# Reading an antibody interface on L antigen family member 3

The target is L antigen family member 3 from Cercopithecidae; the sequence shown may be a single domain of it.

Target sequence: MRDADADAGGGADGGAGTLSVPFPTPLEAEIAHGSLVPDAEPHQRVVGKDLTVSGRILAIRWKAEDCRLLRISVINFLDHLSLVVRTMQRFGPPVSR

Starting antibody, heavy and light variable domains: VH: QVQLVQSGGGLVKPGGSLRLSCAASGFTFSTYPMSWIRQAPGKGLEWVSDINIASTKIEYADFVKGRLTISRDNVKNSMYLHMNSLRVEDTAVYYCARYKHAPYVWGQGTLVTVSA VL: EIVMTQSPGTLSLSPGETATLSCRASQMDDDAISAWYQQRRGQAPRLLIYGEKYRDTDTPDRFRGSGSGTDFILTISRLEPEDFAVYYCQYQTGTPMTFGQGTKLEIK

Structure prediction before any mutation:
Amino acid sequence: MRDADADAGGGADGGAGTLSVPFPTPLEAEIAHGSLVPDAEPHQRVVGKDLTVSGRILAIRWKAEDCRLLRISVINFLDHLSLVVRTMQRFGPPVSR
Amino acid sequence: QVQLVQSGGGLVKPGGSLRLSCAASGFTFSTYPMSWIRQAPGKGLEWVSDINIASTKIEYADFVKGRLTISRDNVKNSMYLHMNSLRVEDTAVYYCARYKHAPYVWGQGTLVTVSA
Amino acid sequence: EIVMTQSPGTLSLSPGETATLSCRASQMDDDAISAWYQQRRGQAPRLLIYGEKYRDTDTPDRFRGSGSGTDFILTISRLEPEDFAVYYCQYQTGTPMTFGQGTKLEIK
Repeated sequence: MRDADADAGGGADGGAGTLSVPFPTPLEAEIAHGSLVPDAEPHQRVVGKDLTVSGRILAIRWKAEDCRLLRISVINFLDHLSLVVRTMQRFGPPVSR
Repeated sequence: QVQLVQSGGGLVKPGGSLRLSCAASGFTFSTYPMSWIRQAPGKGLEWVSDINIASTKIEYADFVKGRLTISRDNVKNSMYLHMNSLRVEDTAVYYCARYKHAPYVWGQGTLVTVSA
Repeated sequence: EIVMTQSPGTLSLSPGETATLSCRASQMDDDAISAWYQQRRGQAPRLLIYGEKYRDTDTPDRFRGSGSGTDFILTISRLEPEDFAVYYCQYQTGTPMTFGQGTKLEIK
């Protein structure tokens, strides 16, 4: 299942993928995690998605039996991540410097 | 369960003051930006103010700057709208809302009536 | 500065029909996020659609959002009695948040 992610495009009908997103602070990573975890995976039967936070890093792991659905899940996640980042920029850093 | 419970409204004369309160429960209040939105009787929704989690970035609609002040207390899980120099056109139901990509969890609304 | 114009102002339909609600922003902002809200009589508004097309957690799949740039559409298929309410669009930028005037969906 780790044979491919959205960019691999290679050989297997199914695949796996990972993404690591660094944030400026651990609090920002936790806020992003909280904003992204409630979003339902629309093809949950065939695409697994797991989000974890370690320090400043938000890690996302996918596994899927269908590469097309994997790619859709990755694209939708990146779109939601963009929404989260724009919202965080609107409200500025979570602490005073 | 996620809740925003509002209080503090009422009837006040023009030039008067009120403090609206919005108490949060069922979620980690200190990690969410918050908004105030109002709705005059029979009218549409109108944004009033936003506050970030640390109270370091606060925005107001042009029509309320100088008269209304938003604040939050992350220890008491509460947000406030301090209203001064109230005018008849400030008569509305005021909603607090938890912000994510948009205001998505709303309080029940508090009626403020400004009348001579 | 951005004005959101909704159309129609009032839409009269029967249960089972499909409603199409339109919203236009007066100017484009590439960083803006759009949303749709439902407000039933005597209730607070609730979020239906964010980011043009994503349904909020409790939004039934008969509600569909679409559009891009300055033009946004909410489509409600197979209208249920509880869907007869007022709908607001929103366009939020790095500047103040703006709501449309609302579209009242009423039973024919």

Residues are numbered sequentially along each chain. Every structure and binding effect described here is a computed prediction; none of these antibodies has been made or tested.

## The second loops: CDR-H2 and CDR-L2

Trial 1 makes the mutation N52G in CDR-H2 of the heavy chain. It is predicted to diminish binding relative to the starting design, which therefore remains the baseline. In that design, the side chain of heavy Asn52 hydrogen-bonds to the backbone of the target's Phe91 and also packs against this residue. Glycine has no side chain, so it can supply neither contact, which probably accounts for the loss. The model does not place the variant with confidence, so its new contacts cannot be described.

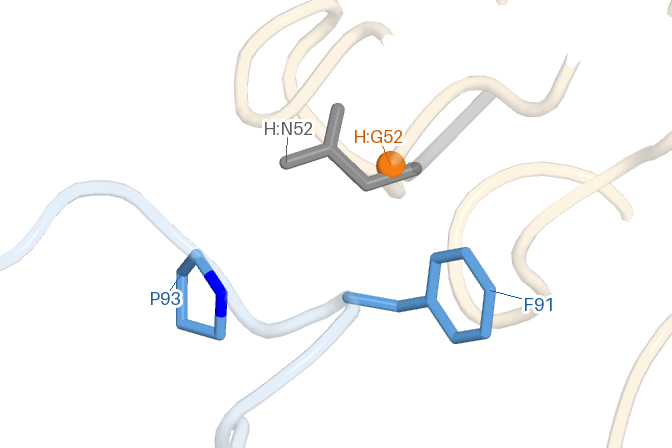
Heavy N52G near the target's Phe91 and Pro93, with the old side chain in gray, the new one in orange and the target's residues in blue. Dashes in these pictures mark polar contacts in a single prediction; the text counts only contacts that most of the models share.

Trial 2 turns to CDR-L2 of the light chain, with the mutation G51E. This change is computed to be unfavorable, and the baseline stands. Light Gly51 makes only slight contact with the target's Leu83. Glutamate brings both bulk and negative charge to a spot beside a nonpolar residue, and that mismatch may explain the result. Here too, the variant's binding pose is uncertain.

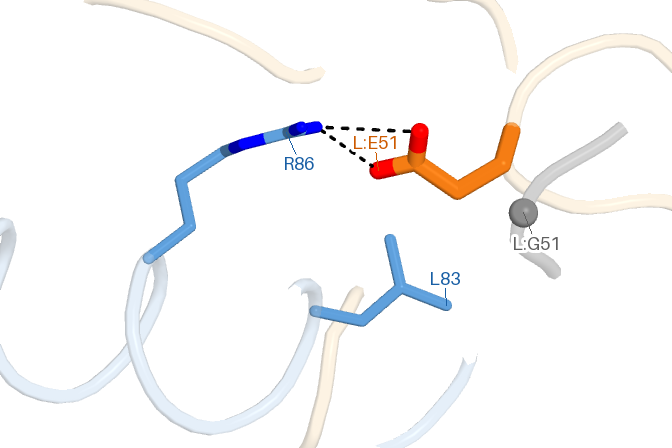
Light G51E near the target's Leu83 and Arg86.

Trial 3 combines two mutations, I53L in the heavy chain and Y54T in the light chain. Together they are predicted to diminish binding, so neither is carried forward. In the baseline, heavy Ile53 in CDR-H2 packs against the target's Pro94. Light Tyr54 in CDR-L2 hydrogen-bonds to the target's Asp79 and packs against Asp79 and His80. Threonine is much smaller than tyrosine and has no aromatic ring, so lost packing at light position 54 is a plausible contributor. The pair was not separated, however, and the model gives no reliable picture of the new contacts, so the blame cannot be divided.

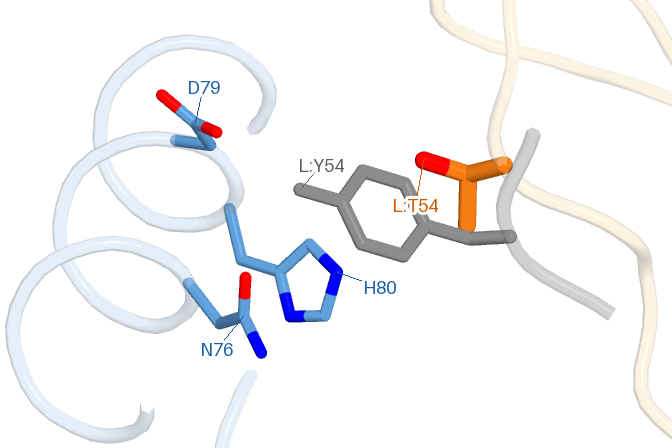
Light Y54T near the target's Asn76, Asp79 and His80.

## The first loops: CDR-H1 and CDR-L1

Trial 4 makes the mutation T31L in CDR-H1 of the heavy chain. It is predicted to boost binding, and the antibody carrying heavy Leu31 becomes the baseline. Heavy Thr31 touches the target's Ile31 only lightly, whereas Leu31 packs against the target's Glu30. Elsewhere in the heavy chain, Ala54 gains packing against the target's Val95. Leucine is larger and less polar than threonine, so the likely benefit is more buried contact at the edge of the interface.

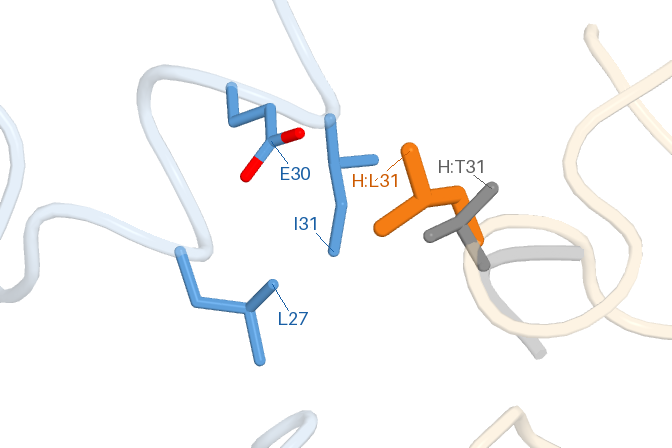
Heavy T31L near the target's Leu27, Glu30 and Ile31.

Trial 5 makes the mutation I33L in CDR-L1 of the light chain. This mutation is computed to be favorable, and light Leu33 joins heavy Leu31 in the baseline. The contacts do not explain why. Light Ile33 packs against the target's Leu83 and Arg86, while Leu33 touches the same two residues only lightly. The neighboring light Ala32 also loses a hydrogen bond from its backbone to Arg86. The prediction improves even though the listed contacts shrink, a reminder that a contact list is not a full account of binding.

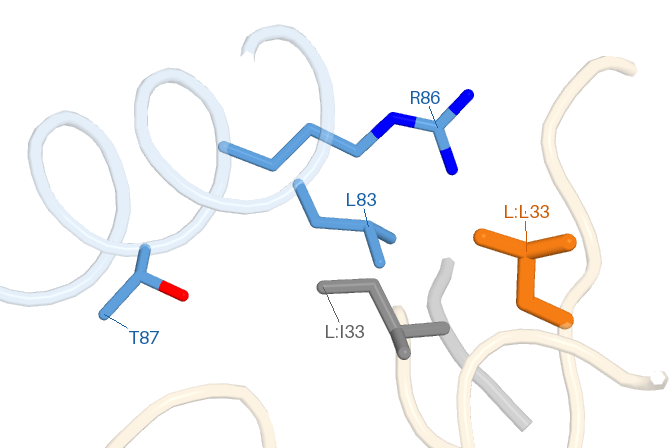
Light I33L near the target's Leu83, Arg86 and Thr87.

## Light Tyr50 and heavy Asn52

Trial 6 makes the mutation Y50W in the light chain, at a framework residue bordering CDR-L2. It is predicted to diminish binding, and the baseline keeps its tyrosine. Light Tyr50 hydrogen-bonds to the target's His80 and packs against His80 and Leu83. Tryptophan keeps the packing but not the hydrogen bond, which may be the main cost. The surroundings shift as well. Heavy Tyr99 gains a hydrogen bond to the target's Arg90, and light Tyr54 gains packing on Asn76 but loses it on His80. The backbone of light Gly94 gives up a hydrogen bond to Arg90.

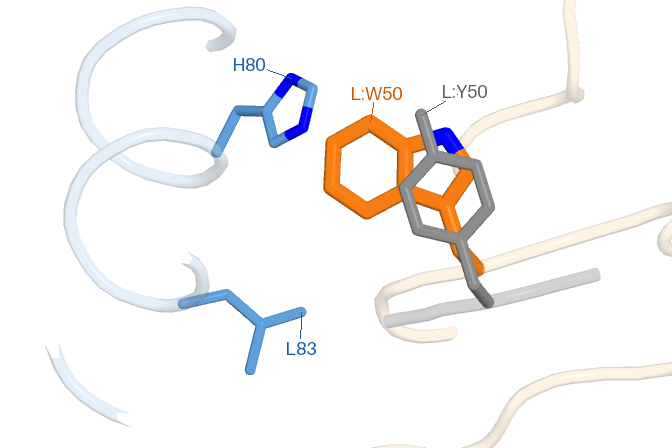
Light Y50W near the target's His80 and Leu83.

Trial 7 pairs the mutation N52L in the heavy chain with Y50R in the light chain. The combination is computed to be strongly unfavorable, and the baseline is unchanged. It alters two contact residues at once: heavy Asn52, which hydrogen-bonds to the backbone of the target's Phe91 and packs on it, and light Tyr50, with its contacts to His80 and Leu83. Leucine's nonpolar side chain cannot replace asparagine's hydrogen bond, and arginine replaces an aromatic ring with a charged chain. Either change could hurt, but the trial does not show how much each contributes, and the resulting pose is not modelled confidently.

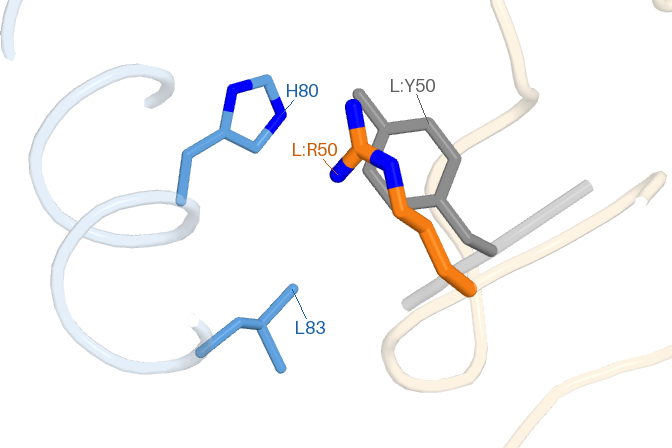
Light Y50R near the target's His80 and Leu83.

## The third heavy loop and the target's Asp39

Trial 8 makes the mutation Y104N in CDR-H3 of the heavy chain. It is predicted to boost binding, so heavy Asn104 enters the baseline. Heavy Tyr104 has no lasting contact with the target, but Asn104 hydrogen-bonds to the target's Asp39. Nearby, the side chain of heavy Lys100 gains hydrogen bonds to the backbone of Gly34 and Val37, and that of heavy His101 gains one to the backbone of Ser35. The backbone of Lys100 loses its hydrogen bond to Thr87. A small polar side chain facing an acidic residue probably helps, along with the wider gain in hydrogen bonds.

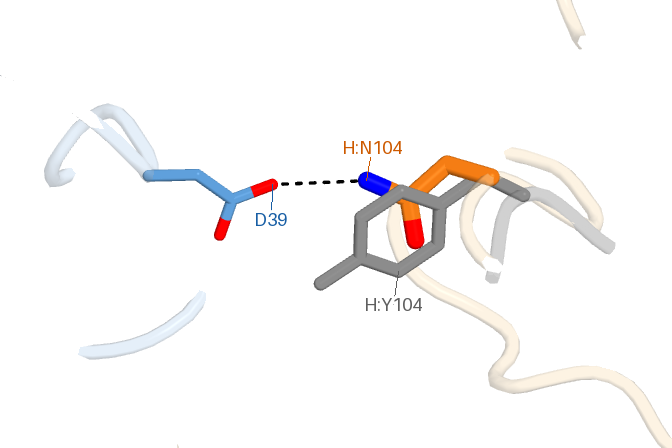
Heavy Y104N near the target's Asp39.

## The light chain's edge: CDR-L2 and CDR-L1

Trial 9 makes the mutation K53I in CDR-L2 of the light chain. Predicted binding stays about the same, and the baseline retains lysine. Light Lys53 forms a salt bridge with the target's Asp79, and isoleucine, which has no charge, makes no lasting contact. Across the interface, the side chain of heavy Thr56 gains a hydrogen bond to the backbone of the target's Pro93. This gain may offset the lost salt bridge, or the salt bridge may be worth little to begin with.

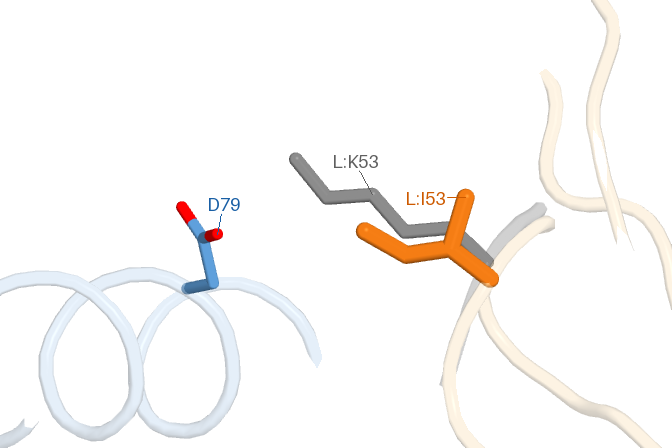
Light K53I near the target's Asp79.

Trial 10 returns to CDR-L1 of the light chain with the mutation L33V. It is computed to be neutral, or close to it, and leucine stays in the baseline. Light Leu33 packs against the target's Arg86; Val33 packs against both Leu83 and Arg86. Light Met97 also gains packing on Arg90, while light Asp31 loses a salt bridge with Arg86. These gains and losses may roughly cancel.

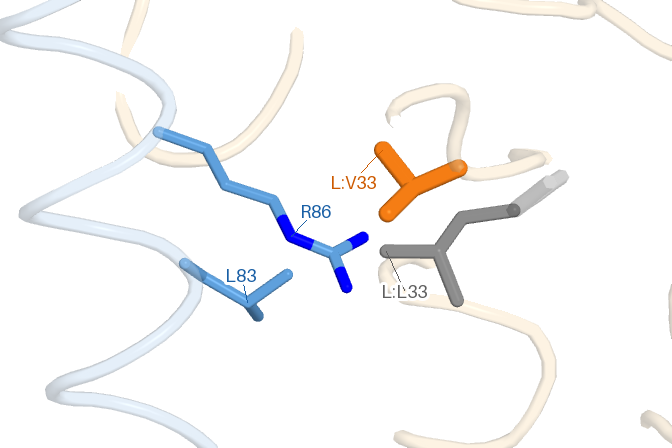
Light L33V near the target's Leu83 and Arg86.

Trial 11 makes the mutation T57F in CDR-L2 of the light chain. It is predicted to make little difference to binding, and the baseline does not change. Light Thr57 only grazes the target's Asp39 and Ala40, whereas Phe57 packs against Ala40. The added contact is with a small residue, which may be why the larger ring brings no clear benefit.

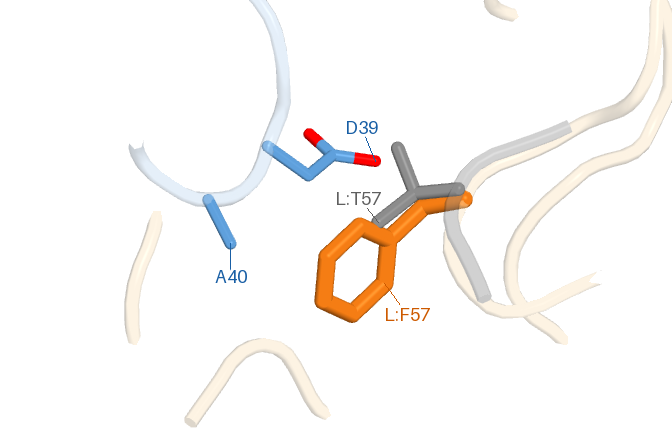
Light T57F near the target's Asp39 and Ala40.

## Aromatic residues in CDR-H1 and CDR-H3

Trial 12 makes two mutations in the heavy chain, Y32F in CDR-H1 and Y99F in CDR-H3. The pair is predicted to boost binding, and both phenylalanines are carried into the baseline. Heavy Tyr32 hydrogen-bonds through its side chain to the backbone of the target's Gly34; Phe32 packs on Gly34 instead. At position 99, tyrosine and phenylalanine alike pack against the target's Thr87 and Phe91. Heavy Lys100 loses its side-chain hydrogen bond to the backbone of Gly34. Each mutation removes a hydroxyl group and keeps the aromatic ring, so a less polar surface may suit this region. The trial cannot say which of the two matters more.

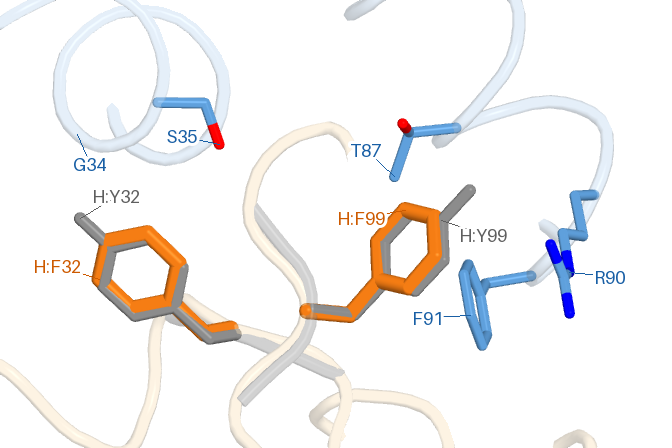
Heavy Y99F and Y32F near the target's Gly34, Ser35, Thr87, Arg90 and Phe91.

Trial 13 combines F32H in the heavy chain with T57F in the light chain. The pair is computed to be unfavorable, and the baseline keeps heavy Phe32 and light Thr57. Heavy Phe32 packs against the target's Gly34, but His32 only brushes Gly34 and Ser35. Light Phe57 packs on Ala40, as it did in Trial 11. Because T57F alone was roughly neutral there, the more polar histidine is the likelier source of the loss, though that earlier test used a different baseline.

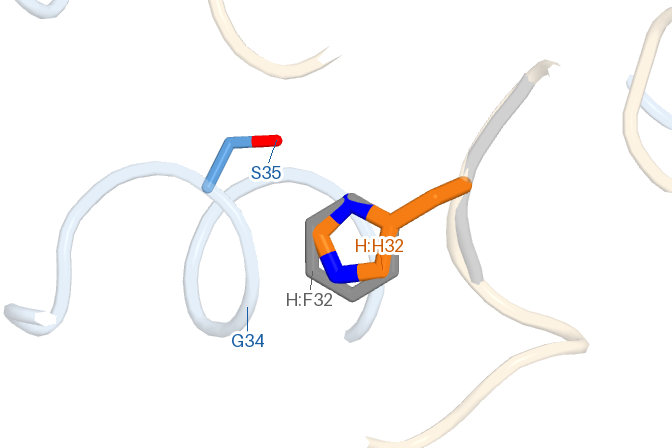
Heavy F32H near the target's Gly34 and Ser35.

## The center of CDR-H3

Trial 14 makes the mutation H101S in CDR-H3 of the heavy chain. It is predicted to diminish binding, and histidine remains in the baseline. The side chain of heavy His101 hydrogen-bonds to the backbone of the target's Ser35 and packs against Ser35, His80 and Leu83. Ser101 packs only on Leu83, and its smaller size is the probable reason for the poorer result. Other contacts change too. Heavy Leu31 no longer packs on the target's Ile31, nor light Leu33 on Arg86. Light Tyr54 exchanges its hydrogen bond to Asp79 for one to the backbone of Asn76, and light Lys53 gains a salt bridge with Asp79.

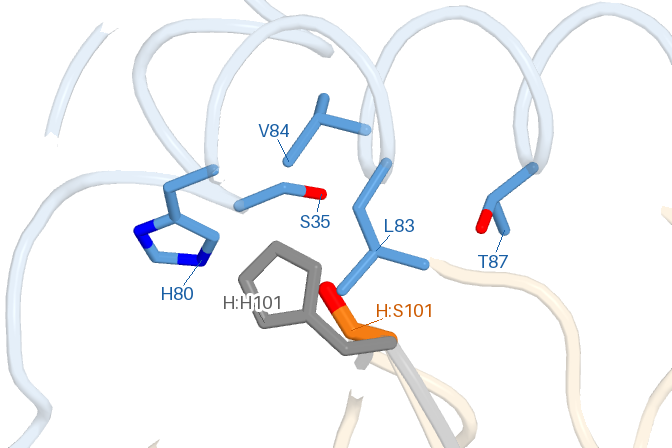
Heavy H101S near the target's Ser35, His80, Leu83, Val84 and Thr87.

Trial 15 makes the mutation F99K in CDR-H3 of the heavy chain. It is computed to be strongly unfavorable, and the baseline keeps phenylalanine. Heavy Phe99 packs against the target's Thr87 and Phe91, but Lys99 has no lasting contact with the target. The likely problem is a charged, nonaromatic side chain where a nonpolar ring had packed. The predicted pose also changes, so the effect reaches beyond this one position.

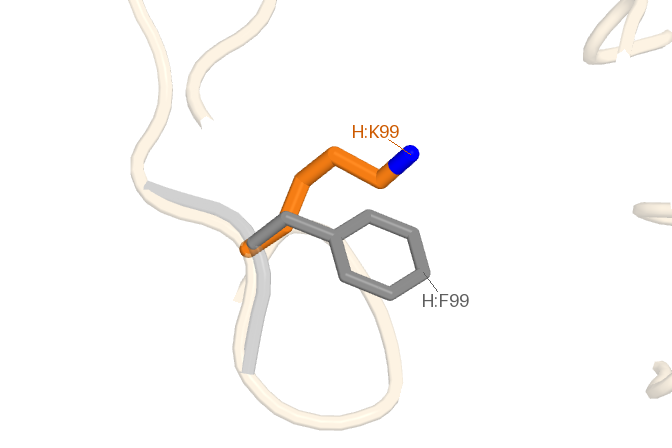
Heavy F99K, with the old binder laid onto the new pose and no target residue close enough to be drawn.

## The final design

The best design carries T31L, Y32F, Y99F and Y104N in the heavy chain and I33L in the light chain. Its binding is predicted to be far better than that of the starting antibody, and its interface is modelled with confidence.

Final antibody, heavy and light variable domains: VH: QVQLVQSGGGLVKPGGSLRLSCAASGFTFSLFPMSWIRQAPGKGLEWVSDINIASTKIEYADFVKGRLTISRDNVKNSMYLHMNSLRVEDTAVYYCARFKHAPNVWGQGTLVTVSA VL: EIVMTQSPGTLSLSPGETATLSCRASQMDDDALSAWYQQRRGQAPRLLIYGEKYRDTDTPDRFRGSGSGTDFILTISRLEPEDFAVYYCQYQTGTPMTFGQGTKLEIK

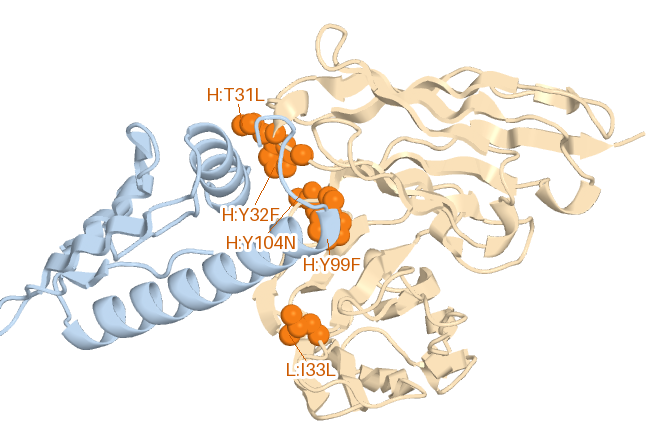
The whole final complex, with the target in pale blue, the binder in pale orange and the side chains that differ from the start shown as orange spheres.

## What this target wants from a binder

The predictions favor a heavy chain that surrounds the target's Phe91 with suitable contacts. At heavy position 52, asparagine both packs on Phe91 and hydrogen-bonds to its backbone; glycine does worse, and leucine appears only in a pair that does much worse. At heavy position 99, a nonpolar aromatic residue is favored and lysine is to be avoided. Phenylalanine may improve on tyrosine there, but that change was tested only together with Y32F.

Near the target's Gly34 and Ser35, heavy position 32 seems to suit phenylalanine better than histidine, although both of its mutations were tested in pairs. Heavy position 101 favors histidine, which packs and hydrogen-bonds, over the smaller serine. Leucine suits heavy position 31, at the edge by Glu30 and Ile31. Beside the acidic Asp39, asparagine at heavy position 104 is favored over tyrosine.

On the light chain, tyrosine at position 50 is worth keeping for its contacts with His80 and Leu83, since tryptophan does worse and arginine does poorly as part of a pair. Tyrosine at position 54 also looks useful, though its replacement was never tested alone. Position 51 is best left as glycine rather than glutamate. Position 33 favors leucine over isoleucine, with valine about equal to leucine, while positions 53 and 57 tolerate the single changes tried and offer little predicted gain.